Researcher: How does a binder cover a greasy helical surface bordered by charged and aromatic side chains? That is the problem this site on a Campylobacterales helicase poses for an 83-residue minibinder.

The target is: MQKELEIKDNKISIETKREIAKIGMSTSLLLTAGSALFLKNKTAKTIHITAGVALVGFSIWHASLYPKKS

The starting binder is: PLSPKTLLKIAEAEFAKVLVKITKPITKKVIEDVEKDPGGDPPDVKVPIVFPAVAAQVAAEALAKDSVEEAAEALEEEERRNS

Modeller: It lays two helices along the nonpolar surface and forms salt bridges at one end. Every structure and binding effect here is computed, not measured.

Researcher: What's the binding verdict on I26Y with A53Y?

Modeller: Unfavorable: predicted binding is weaker. In the binder's first helix, I26 rests against target A33 and L37, whereas tyrosine finds no stable partner. In the second helix, Y53 reaches target A36 and H48, but packing on target L30, T32 and L39 disappears. Either ring may disturb the fit.

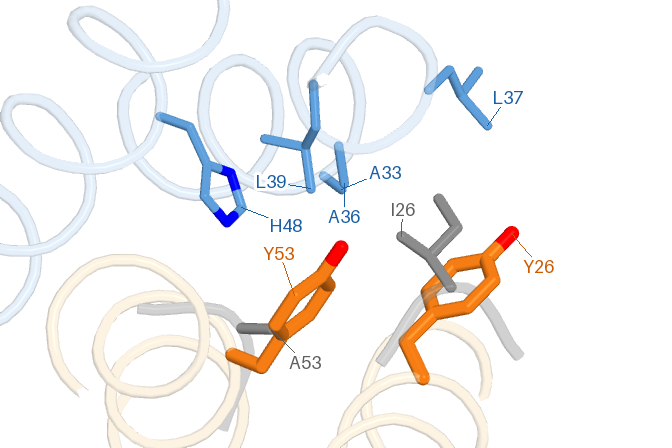
I26Y and A53Y near target A33, A36, L37 and H48, with old side chains gray, new ones orange and target residues blue. In every panel, a dashed line is a polar contact in that particular model; the text goes by what most predictions agree on, which may be fewer bonds.

Researcher: What happens to binding in the T23K, L63W mutant?

Modeller: It is predicted to fall sharply. Binder T23 only grazes target L29 and A33, while L63, in the second helix, nestles against target K22 and M25. The mutant cannot be placed reliably, so misplaced charge and excess bulk are only possible explanations.

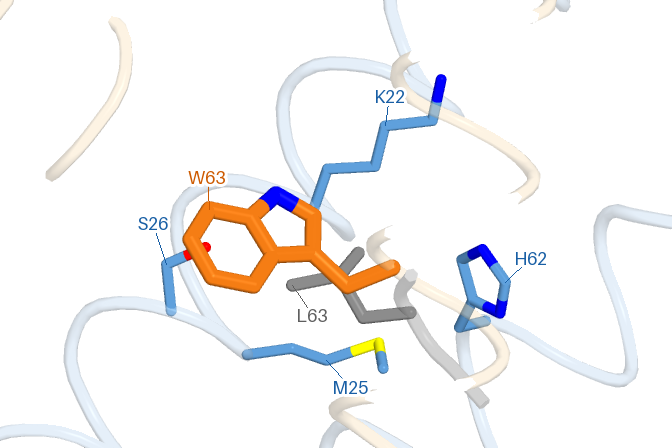
L63W beside target K22, M25, S26 and H62.

Researcher: Should K5R with K9F go into affinity maturation?

Modeller: Optional; predicted binding seems unaffected. Early in the first helix, arginine preserves the salt bridge to target E15. Phenylalanine gives up a bridge to target E19 but removes a positive charge near target K22, so the effects may cancel.

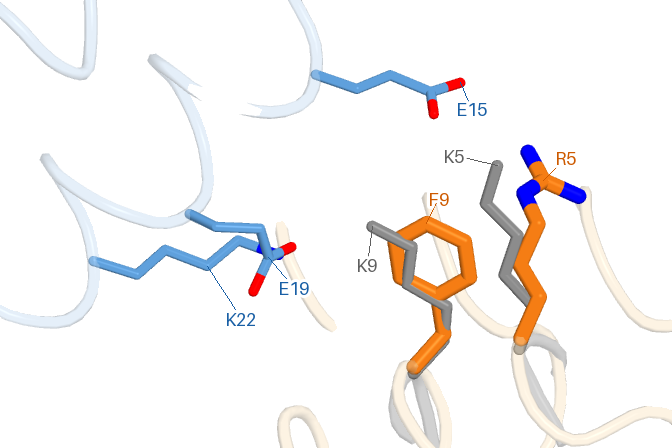
K5R and K9F with target E15, E19 and K22.

Researcher: Would L75E bind any differently from the running best?

Modeller: Essentially no differently, in the prediction. Neither side chain, late in the second helix, makes lasting contact with the target.

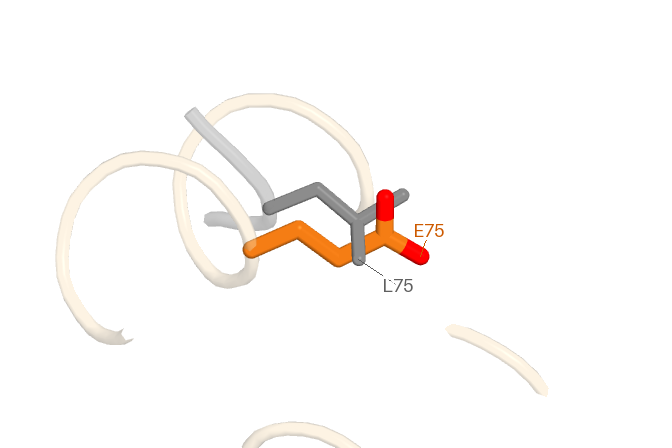
L75E, with no target residue close enough to draw.

Researcher: Would L63K help or hurt the interaction?

Modeller: It is predicted to hurt badly. Leucine lies against target K22 and M25, while the lysine mutant has no dependable bound arrangement. Putting a positive charge beside a target lysine, in place of nonpolar packing, plausibly explains it.

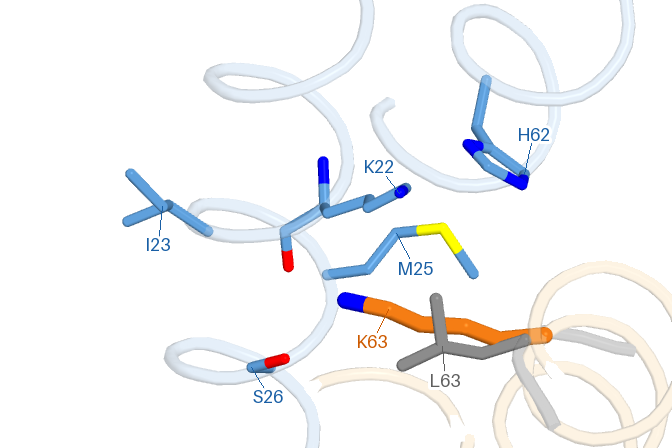
L63K laid onto the earlier design's pose, near target K22 and M25.

Researcher: How would you classify V45N with I49A: enhancing, neutral or detrimental?

Modeller: Neutral for predicted affinity. At the start of the second helix, N45 adds a backbone hydrogen bond with target K45. Binder A49 touches target L39 and keeps the backbone bond to target H48, which apparently doesn't need isoleucine. The starting design remains the running best.

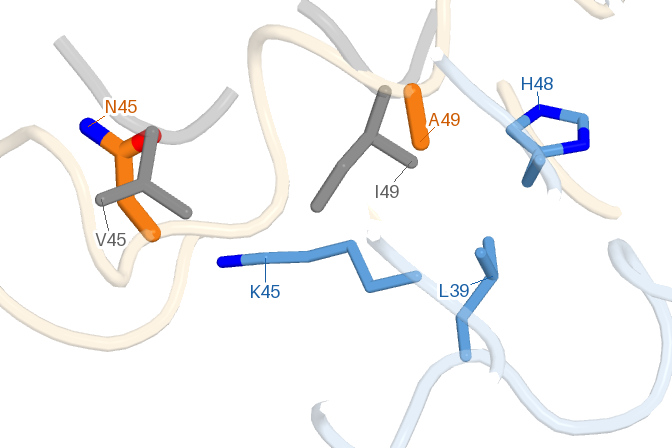
V45N and I49A with target L39, K45 and H48.

Researcher: What's the verdict on D66Q?

Modeller: Favorable: predicted binding is stronger, making this the running best. In the second helix, aspartate hydrogen-bonds to target H62, whereas glutamine lies against both target H62 and Y66. A longer, uncharged side chain seems to suit those rings.

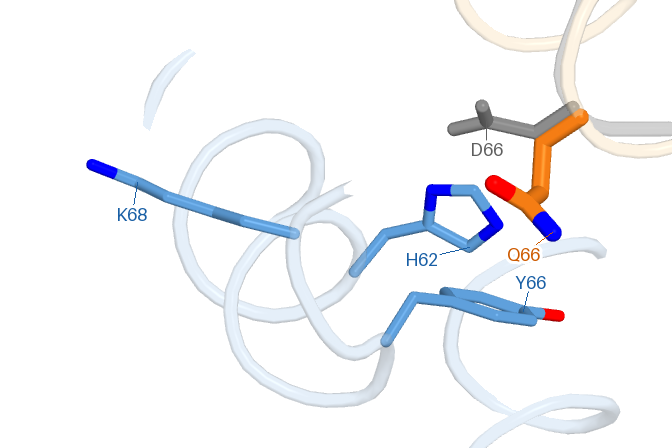
D66Q with target H62, Y66 and K68.

Researcher: What happens to binding with P48A and P52T?

Modeller: It is expected to go up, and both are carried forward. These positions still touch target I49 and H48, respectively. Binder D41 gains a salt bridge to target K45, and binder I49 settles against target K45 and H48, though binder L19 leaves target L29. Proline constrains the backbone, so removing it may let the second helix seat better, but neither substitution can be credited alone.

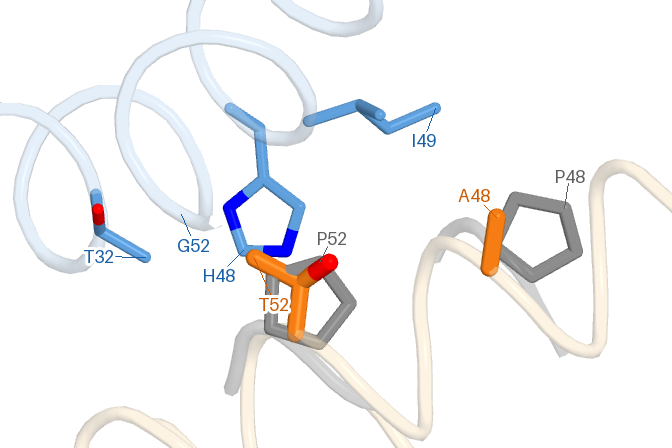
P48A and P52T with target T32, H48, I49 and G52.

Researcher: Should E12M go into affinity maturation?

Modeller: No; it seems to undermine predicted binding severely. In the first helix, E12 pairs with target K22, despite lying near target E19. Methionine still touches that lysine but cannot balance its charge, and binder K9 loses its bridge to target E19. The charge pairing probably matters more than packing here.

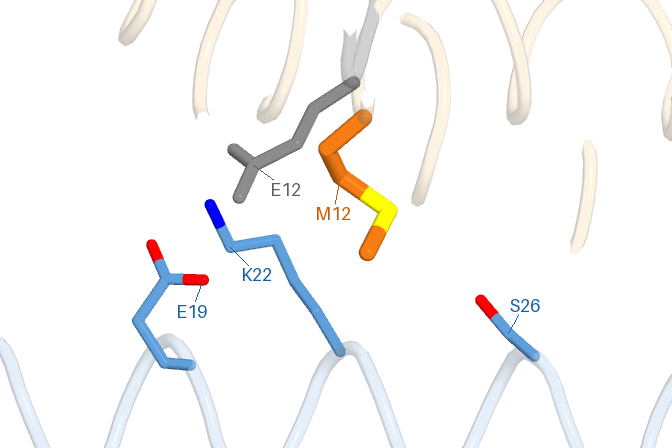
E12M with target E19, K22 and S26.

Researcher: Would A48S bind any differently from the running best?

Modeller: No, modelled binding is about the same. Both small side chains rest on target I49, and the hydroxyl brings no evident benefit. Alanine stays.

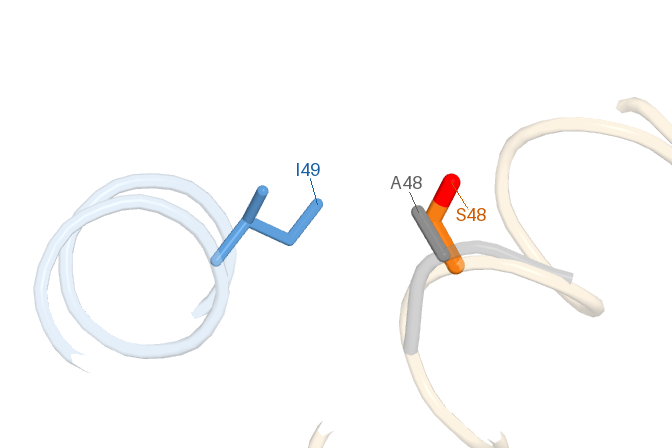
A48S beside target I49.

Researcher: Would K9F alone help or hurt?

Modeller: Help, by the prediction, and it joins the running best. Phenylalanine only brushes target E19 and K22, and binder L63 loses contact with that lysine. Relieving repulsion from K22 may outweigh losing the bridge to E19. The earlier neutral mutant also carried K5R and had a different background, and either could explain the difference.

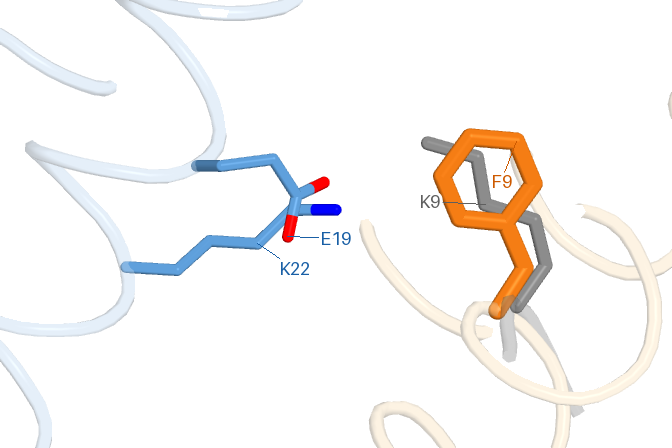
K9F with target E19 and K22.

Researcher: Is L2P with V45E enhancing, neutral or detrimental?

Modeller: Neutral for computed affinity. Binder position 2, in a loop, has no lasting target contact either way. Unlike valine, E45 forms a salt bridge with target K45, but binder D41 stops packing against that lysine, perhaps offsetting the gain.

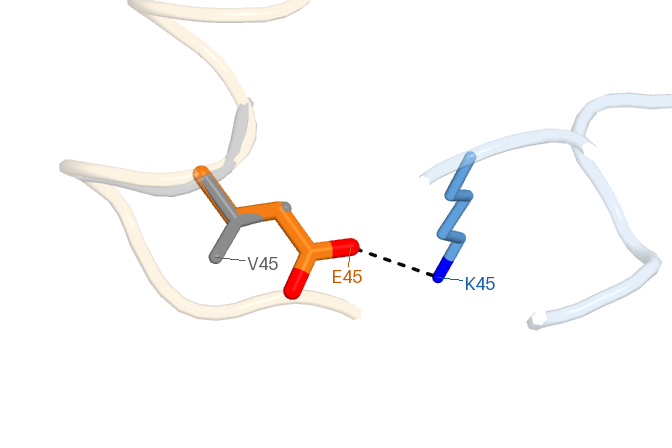
V45E beside target K45.

Researcher: What's the verdict on the reversal, Q66D?

Modeller: Unfavorable: predicted binding weakens. Aspartate touches target H62 but no longer target Y66, while binder L63 regains target K22. This supports the idea that spanning both rings is useful.

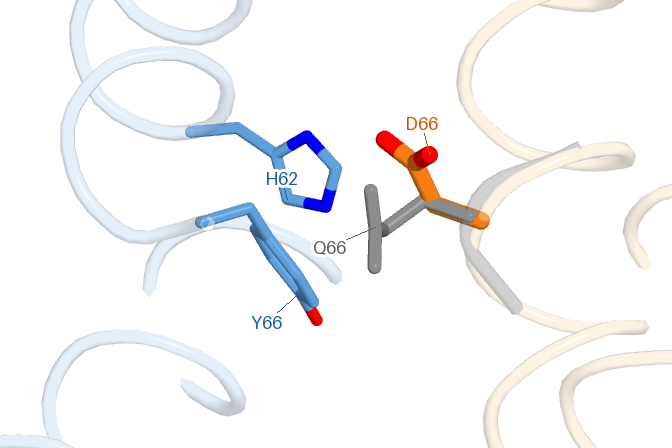
Q66D with target H62 and Y66.

Researcher: What happens to binding with V45E alone?

Modeller: It is expected to stay put. Glutamate again pairs with target K45 at the expense of packing by binder D41, apparently an even trade. The running best keeps valine.

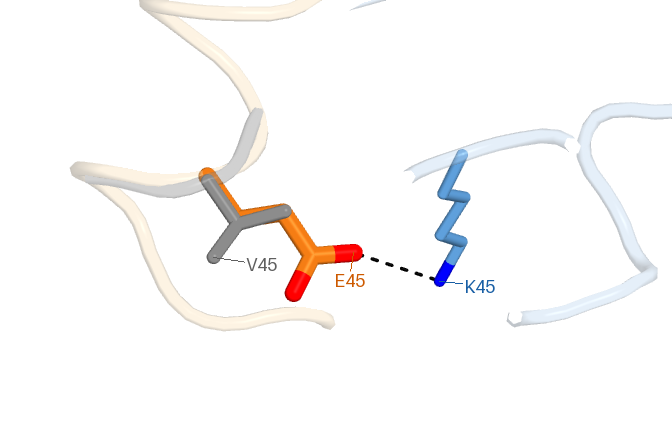
V45E with target K45.

Researcher: Should A59L with E70H go into affinity maturation?

Modeller: No; predicted binding drops steeply. Both sit in the second helix. Leucine extends alanine's contact with target L55 to V56 and S59. Histidine reduces the salt bridge with target K22 to a hydrogen bond and loses the hydrogen bond to target Y66, which binder Q66 also stops touching. Crowding, lost charge pairing or both could be responsible.

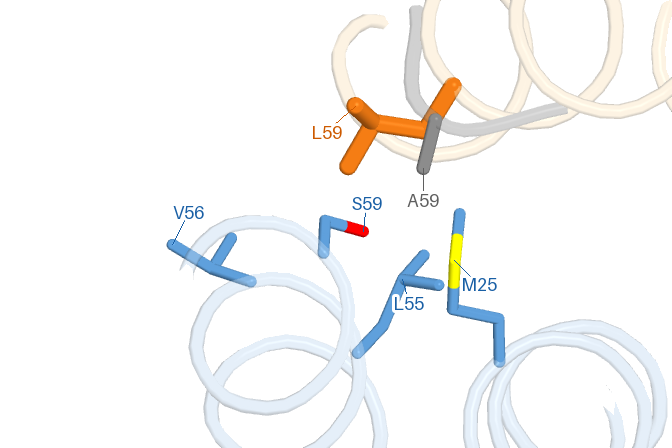
A59L among target M25, L55, V56 and S59.

Researcher: Would P42D with Q66D bind any differently from the running best?

Modeller: Yes, more weakly in the prediction. Binder loop position 42 holds no steady contact before or after, while position 66 again loses target Y66. Q66D alone has a similar outcome, so it probably accounts for this.

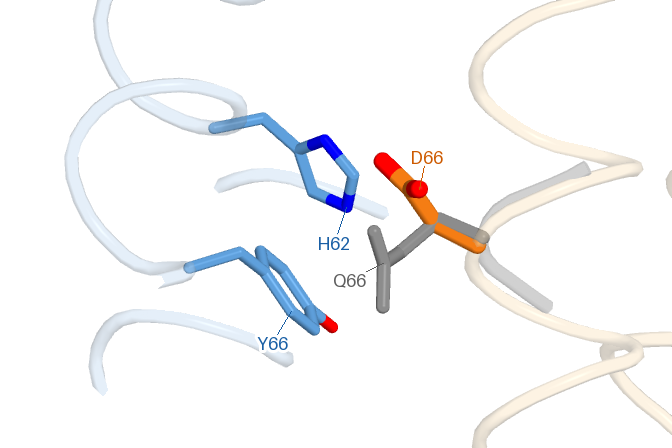
Q66D beside target H62 and Y66.

Researcher: Would L63M help or hurt?

Modeller: Hurt, as modelled. Methionine keeps leucine's contact with target M25, but the surrounding packing shifts: binder L19 moves from target L30 to L29, and binder A60 loses target L29. New contacts with target I49 and G52 don't compensate. Leucine's compact, branched shape may matter as well as its greasiness.

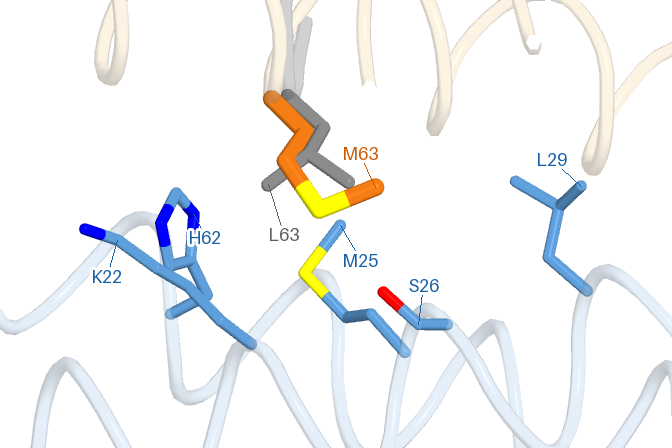
L63M among target K22, M25, S26, L29 and H62.

Researcher: How would you classify P25V with V45E?

Modeller: Enhancing for predicted affinity, and both enter the running best. E45 makes the same trade at target K45. Since V45E alone is neutral, the difference points to P25V, at least in this pairing. Neither proline nor valine there steadily touches the target, so contacts don't explain it; a more regular first helix is one possibility.

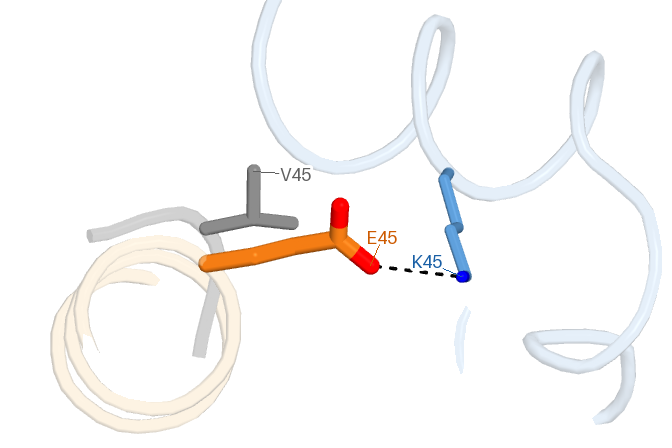
V45E next to target K45.

Researcher: What's the verdict on A55G with Q66D?

Modeller: Very unfavorable: predicted binding is much weaker. Glycine loses alanine's faint contact with target L55, and aspartate hydrogen-bonds to target H62 but abandons target Y66. Glycine may loosen the second helix and compound that loss, though no mutant isolates it.

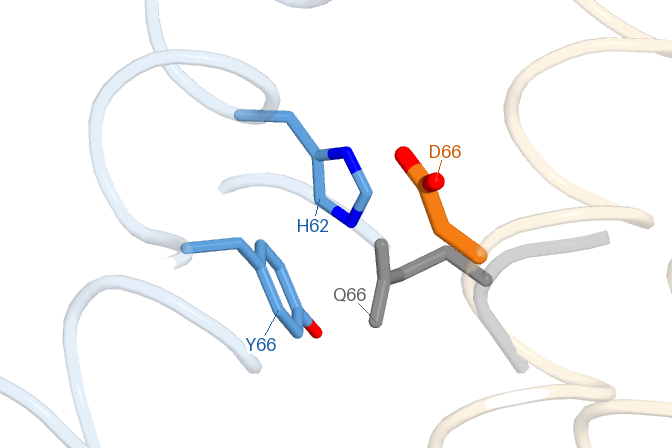
Q66D near target H62 and Y66.

Researcher: Which design comes out best overall?

Modeller: The one carrying K9F, P25V, V45E, P48A, P52T and D66Q. It is predicted to bind far better than the start, with a confidently modelled interface.

Its sequence is: PLSPKTLLFIAEAEFAKVLVKITKVITKKVIEDVEKDPGGDPPDEKVAIVFTAVAAQVAAEALAKQSVEEAAEALEEEERRNS

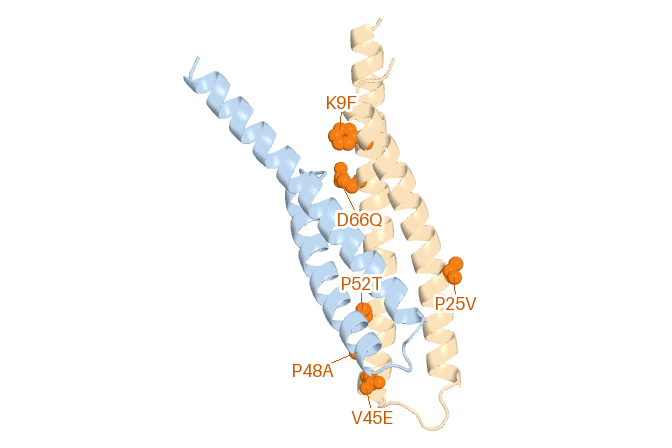
The final complex, with the target pale blue, the binder pale orange and side chains that differ from the start as orange spheres.

Researcher: So what does this target want from a binder?

Modeller: The predictions favor a closely fitted nonpolar middle: binder L19 on target S26 and L30, I26 on target A33 and L37, and L63 on target M25. Small binder alanines at 56, 59 and 60 meet target T32, L55 and L29.

Around that, they favor binder glutamates at 12 and 70 for target K22, phenylalanine over lysine at nearby position 9, and glutamine at 66 across target H62 and Y66. Binder K5 pairs with target E15, and binder D41 and E45 with target K45, though E45 alone adds little. Binder I49 and T52 cover target H48, and the favored helices lack prolines at 25, 48 and 52.

They argue against methionine at binder position 12, aspartate at 66 and replacing L63. Tyrosines at 26 and 53, and A59L with E70H, are also disfavored as pairs, even though each pair creates new contacts.